# Designing a minibinder against a response regulatory domain

This site asks a binder to handle two kinds of chemistry. An exposed strand edge offers backbone hydrogen bonds, while the helix beside it places greasy side chains right next to acidic ones. The target is a response regulatory domain-containing protein from a Dehalococcoidia bacterium, and the binder is a 69-residue miniprotein. All structures here are predictions, and the binding outcomes are computed from their interfaces rather than measured.

Target sequence: MQEQRRVLVVGRDTDDMDTVTSTLEGSGYSVTGTLHDDIAIDLAASSEFDAILMADMTQKERTELRGEVLRKQPKIKVVQAEGPESVLTLLKQALR

Starting binder: MSLEELKKFAESRAKKKEKEGYEVKSKKFKKKGEDVDIYIDVEKDGKKKTLIFEYRKNKNPPKVYAYEQ

Modelled complex:
Amino acid sequence: MQEQRRVLVVGRDTDDMDTVTSTLEGSGYSVTGTLHDDIAIDLAASSEFDAILMADMTQKERTELRGEVLRKQPKIKVVQAEGPESVLTLLKQALR
Amino acid sequence: MSLEELKKFAESRAKKKEKEGYEVKSKKFKKKGEDVDIYIDVEKDGKKKTLIFEYRKNKNPPKVYAYEQ
């Protein structure tokens, strides 16, 4: 029985984190958020997530984090957010 | 993430800091209703960090944060 999808949100800004996590929570996702890449990698090593959503990150940061997280959970879906209004659409498409 | 998963993760992070040479100075659990905050203070050679784990049950599903200061 799969009741809810588990999403790891990694960002840099606390206000953006609050906005994104509240939006995802409002749609029924189980959300875990962090502002630190090393914590995100350890979370991916210790708990299963359906998707990781990366916000407020440079291309270099996203590429490095994606590689580390995929080594821990090769099946995790990787979503790169352009803004809060596209998060749900991109996430739903990645998790269809 | 469940509160039980978060507690295990917090312990794992503290053990990782110990392997890096940090000493765990305190662990503090702060409960407000069903919400929980976990603070773990660590120190190495005068460098101090607080590992912070927040569980918010009043959200549906529960929302979790993990970070350091």
């Amino acid at each position: 029985m799969q009741e809810q999808r588990r999403v790891l949100v990694v960002g840099r800004d606390t206000d953006d984190m609050d906005t994104v996590t509240s939006t995802l929570e409002g749609s029924g996702y189980s959300v875990t958020g962090t502002l630190h890449d090393d914590i995100a990698i350890d979370l991916a090593a210790s708990s299963e997530f359906d998707a990781i959503l990366m916000a407020d990150m440079t291309q270099k940061e996203r590429t490095e984090l994606r590689g580390e997280v995929l080594r821990k959970q090769p099946k995790i879906k990787v979503v790169q957010a352009e803004g809060p209004e596209s998060v749900l659409t991109l996430l739903k498409q990645a998790l269809r | 993430m469940s509160l039980e998963e978060l507690k295990k993760f917090a312990e794992s992070r503290a053990k990782k800091k110990e392997k890096e040479g940090y000493e765990v100075k305190s662990k503090k659990f702060k409960k407000k209703g069903e919400d929980v905050d976990i603070y773990i203070d660590v120190e190495k050679d005068g460098k101090k960090k607080t590992l912070i784990f927040e569980y918010r049950k009043n959200k549906n599903p529960p929302k979790v944060y993990a970070y350091e200061q």

Each mutant is compared with the template, the best design up to that point, which at first is the starting binder. All changes are made to the binder.

## Helix 1 and strand 4

E5→R/P61→V/V64→L is far less likely to bind, by the model, and has no reliable pose. In the template, helix 1 residue E5 forms a salt bridge with target R6. On strand 4, P61 rests on the target's Q4 and G28–S30, and V64 pairs its backbone with target V31 and G33. Arginine at position 5 may repel R6, though the changes cannot be separated.

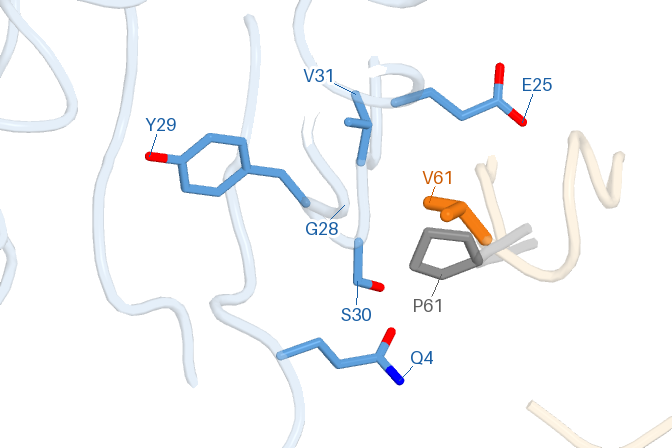
P61→V laid onto the template pose near target Q4 and G28–S30, with the old side chain gray, the new one orange and target residues blue. The close-ups each come from a single predicted structure, whose polar contacts are dashed; a bond that most other predictions lack is treated as absent in the text.

With E5→L/F9→E/P61→V, predicted affinity falls sharply and no dependable complex emerges. F9, on helix 1, normally covers target I39, D42 and L43. Glutamate there would put a charge against nonpolar groups and an acid, while leucine at position 5 cannot keep the salt bridge.

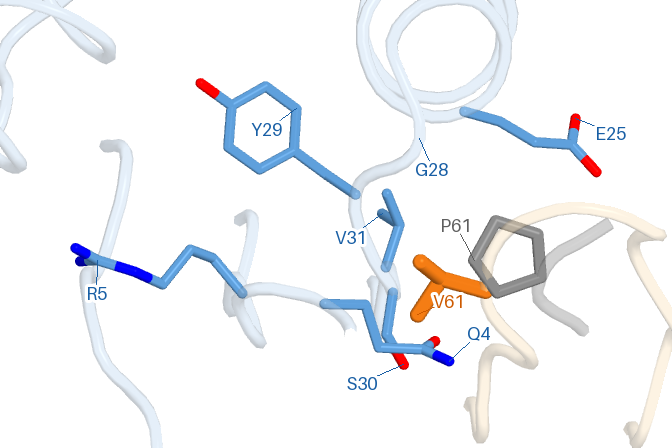
P61→V overlaid on the template pose, by target Q4, E25 and G28–V31.

R13→Y/K63→L is expected to be a weaker binder. On helix 1, R13 forms salt bridges with target D38 and D42, whereas tyrosine only lies against I39 and D42. On strand 4, L63 touches target T21, E25 and V31 but lacks the lysine's hydrogen bond to T21. Nonpolar contact seems a poor trade for these polar interactions.

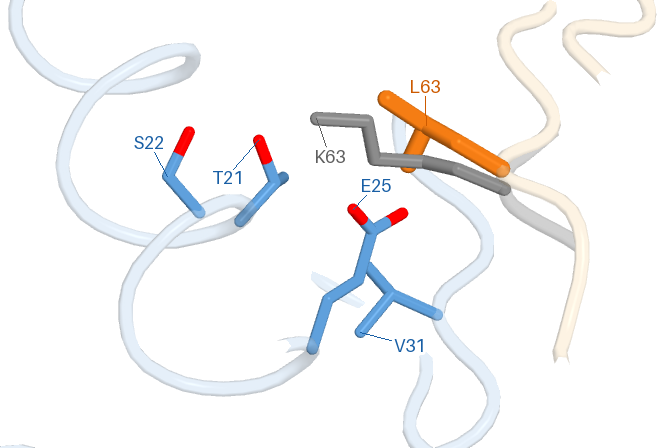
K63→L beside target T21, S22, E25 and V31.

F9→G/V64→L is expected to reduce affinity greatly, and its placement is uncertain. Glycine strips away the ring over target I39 and L43 and may loosen the helix. Leucine, which favors strands less than valine does, replaces the side chain lying on target T32.

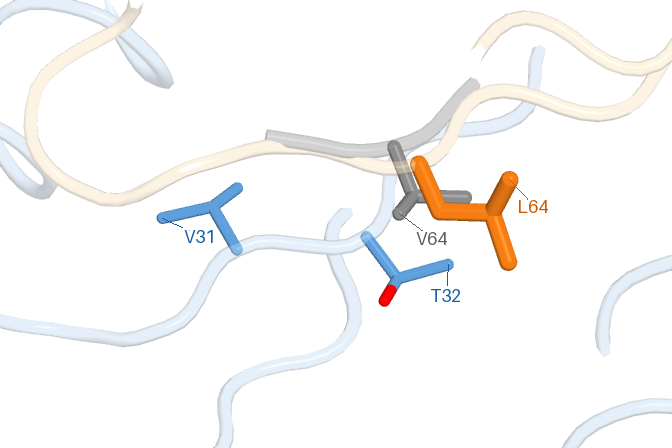
V64→L placed on the template pose next to target V31 and T32.

For F9→Y/N60→Y/K63→Y, binding is much less likely, by the model, with no trustworthy pose. In the template, N60 makes a backbone hydrogen bond to target E25 and K63 bonds to target T21. The larger side chains may crowd the interface, but nothing singles one out.

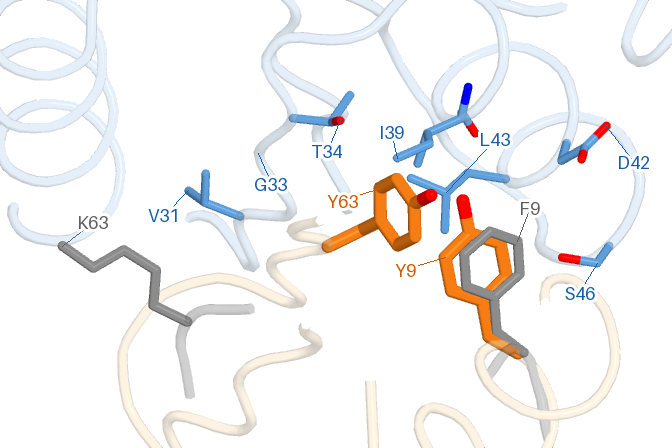
K63→Y and F9→Y on the template pose, with target V31, G33, I39, D42 and L43.

Predicted affinity also falls steeply with E5→L/K16→R/Y67→E, which fails to dock convincingly. Arginine could in principle keep K16's salt bridge to target D42. Likelier problems are the loss of E5's partnership with target R6, or the new acid on strand 4, where Y67 only grazes target T34, H36 and I39.

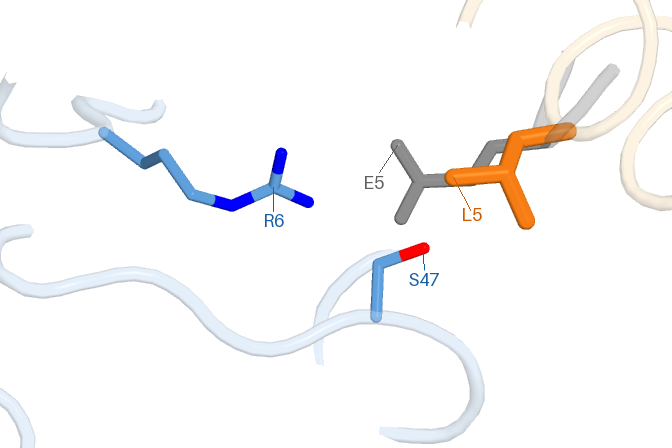
E5→L superimposed on the template pose near target R6 and S47.

F9→L/K16→R/V64→F is expected to be a much weaker binder, again without a reliable pose. Each change keeps its chemical class but alters shape, so the fit over target I39 and L43, or against T32, may need more than hydrophobicity.

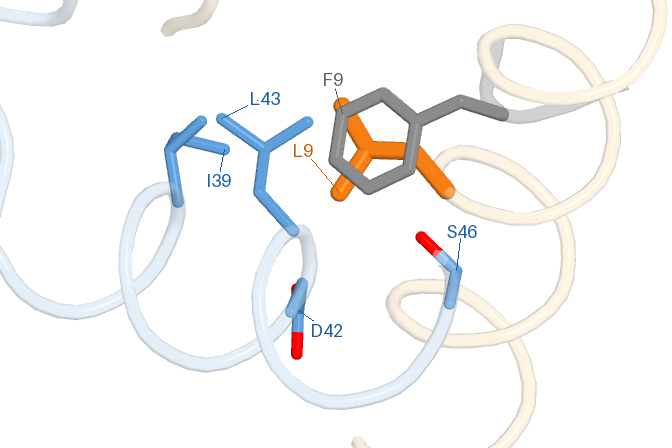
F9→L with target I39, D42, L43 and S46.

R13→Y/K63→Y is expected to reduce affinity. Y13 touches target I39 but gives up the salt bridges to D38 and D42. Y63 lies on target T21 and E25, and neither it nor binder Y65 now hydrogen-bonds to T21. The R13→Y mutants so far both lose polar contacts at positions 13 and 63, so either position could be responsible.

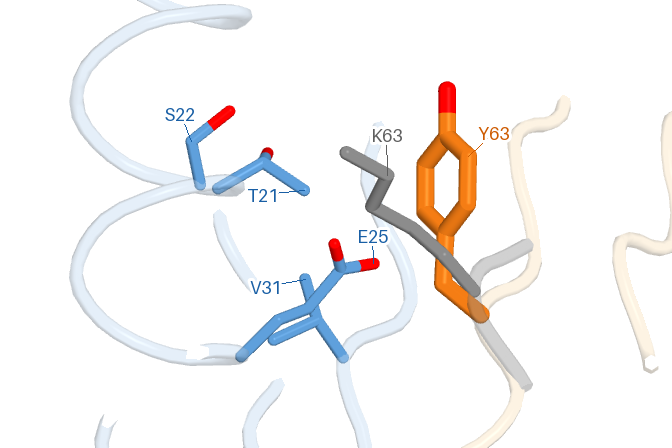
K63→Y near target T21, S22, E25 and V31.

## Strand 4 and its neighbors along the target's strand edge

By the model, R13→Y/Y65→P/A66→I is far less likely to bind, and its pose is unresolved. Y65 normally rests on target M17 and G33, between binder residues that pair with the target's backbone. Proline removes that ring and probably distorts the strand, on top of the loss of R13's charge.

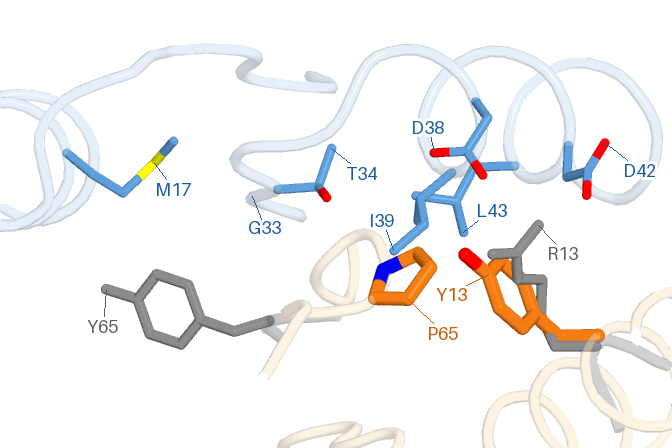
R13→Y and Y65→P laid onto the template pose, with target M17, G33, D38, I39 and D42.

With E5→K/A66→I, predicted affinity rises. I66 keeps alanine's backbone bonds to target G33 and T34, and its branched side chain now reaches I39 and L43. Binder Y65 gains contact with target T34 and L35 but loses its bond to T21. K5 finds no steady partner, and binder M1 leaves target S30 and L43. The added hydrophobic packing plausibly outweighs these losses. This mutant becomes the template.

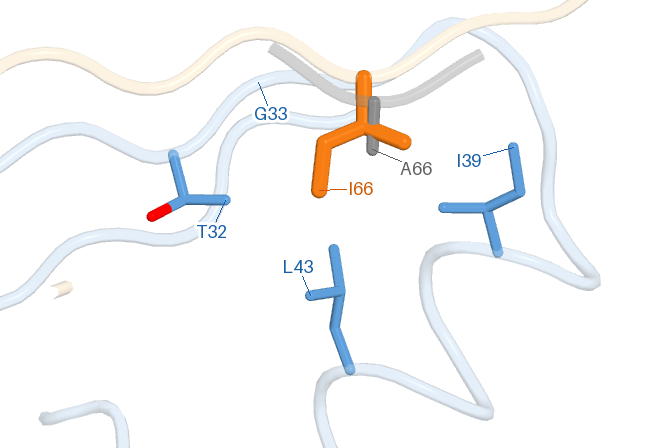
A66→I among target T32, G33, I39 and L43.

K59→Y/Y65→F leaves predicted affinity about the same, so the template stays. Loop residue 59 touches target E25 either way, and F65 covers target M17 and G33–L35 just as tyrosine does. The hydroxyl appears dispensable in this template.

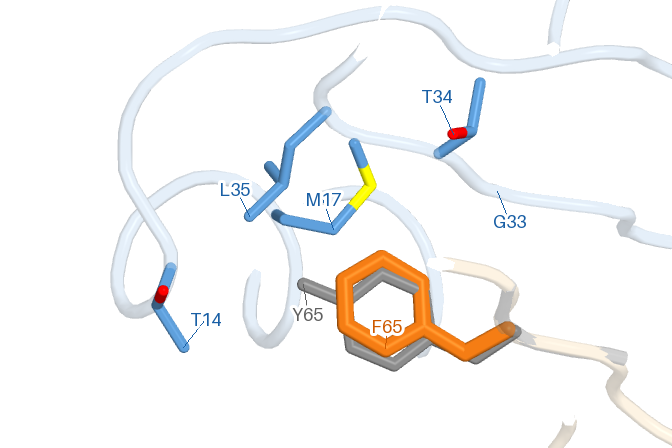
Y65→F against target M17, G33, T34 and L35.

K5→E/P61→K is expected to enhance affinity. Glutamate restores the salt bridge to target R6, and binder M1 returns to S30 and L43. K61 touches only target G28, less than proline did, but neighboring P62 gains backbone pairing with target V31. The recovered charge pair and a freer backbone may both help. Both changes are carried forward.

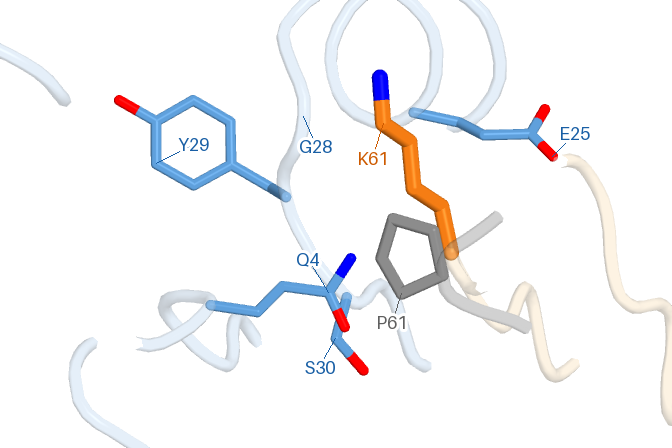
P61→K near target Q4, E25 and G28–S30.

F9→W/K61→N/Y65→F is less likely to bind, by the model. W9 retains the packing on target I39, D42 and L43 and adds a hydrogen bond to S46. N61 bonds to target Q4 and the E25 backbone, and F65 keeps tyrosine's contacts. These contacts do not explain the decline.

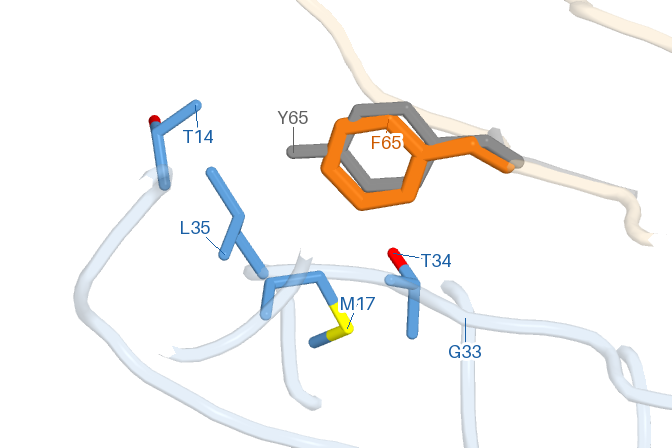
Y65→F with target T14, M17 and G33–L35.

## Contacts across both target helices

S12→Y/P62→V/I66→E is expected to be a stronger binder, in a shifted pose. Strand 4 slides along by two residues. V62 takes V64's former role, pairing with target V31 and G33 and lying on T32, while V64 moves up to G33, T34 and I39. E66 leaves the hydrophobic patch for target H36, making a backbone bond there but sitting close to the like charge of D38.

On helix 1, Y12 rests on target D42, where serine had no steady contact, and F9 reaches S46. Binder K63 swaps target T21 and S22 for a salt bridge with D18. Valine offers the backbone NH that proline lacks, which may favor the new register, though no change is tested alone. This mutant is the new template.

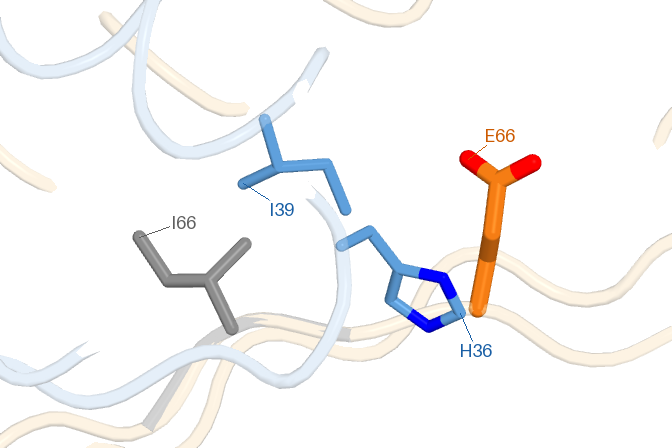
I66→E by target H36 and I39, with the old binder laid onto the new pose.

Predicted affinity falls a long way with F9→Y/V64→A, and no credible pose remains. Alanine shortens the side chain that now meets target I39, and tyrosine brings a hydroxyl to F9's site over I39, D42, L43 and S46. Both could disturb the same hydrophobic patch.

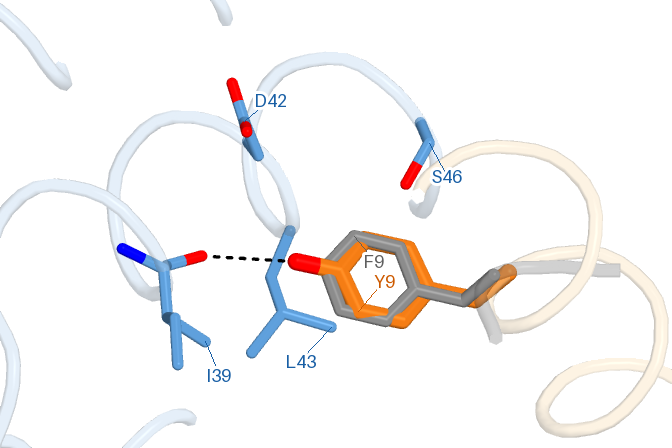
F9→Y with target I39, D42, L43 and S46.

Y55→F/K63→L is expected to be a weaker binder. On strand 3, F55 reaches target L43, where tyrosine had no lasting contact. L63 lies on target M17 and G33 but forfeits the salt bridge to D18, and binder M1, F9 and K59 lose contacts as others form along helix 1. Giving up lysine's polar interaction may again be the cost.

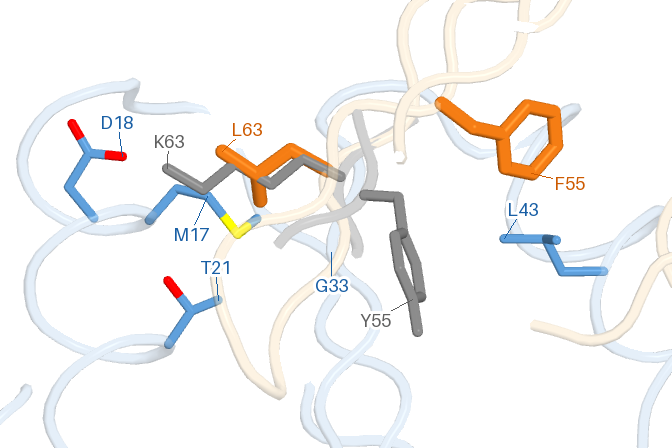
K63→L and Y55→F with target M17, D18, T21, G33 and L43.

## What the target wants

The best design is the S12→Y/P62→V/I66→E mutant, which differs from the start by S12→Y/P61→K/P62→V/A66→E. It has a confidently modelled interface and is expected to be a much stronger binder than the start.

Final binder: MSLEELKKFAEYRAKKKEKEGYEVKSKKFKKKGEDVDIYIDVEKDGKKKTLIFEYRKNKNKVKVYEYEQ

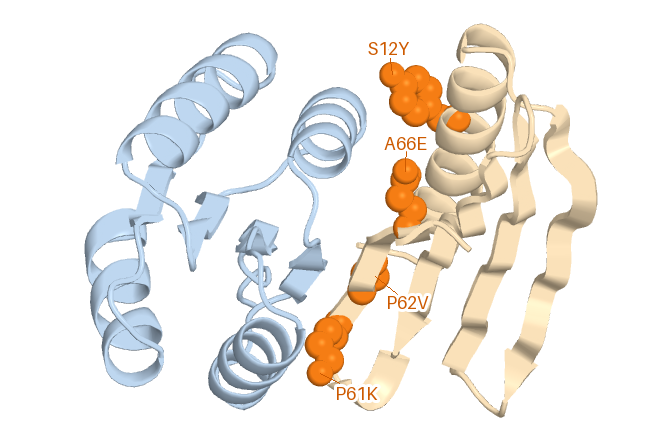
The final complex, with the target pale blue, the binder pale orange and side chains that differ from the start as orange spheres.

The predictions favor a binder strand that pairs with the target from V31 to H36, here through residues 60, 62, 64 and 66. Valines suit positions 62 and 64, over target T32 and I39. A branched hydrophobic side chain facing I39 appears useful in either register.

On helix 1, they favor phenylalanine at position 9 over target I39 and L43, and accommodate tyrosine at 12 against D42. Around this core, the preferred charges complement the target: binder E5 for R6, R13 and K16 for the D38/D42 patch, and K63 for D18.

The predictions argue against proline within the paired strand and against trading R13 or K63 for uncharged bulk. Every mutant that replaces F9 or V64 also fares worse, although these changes always come with others.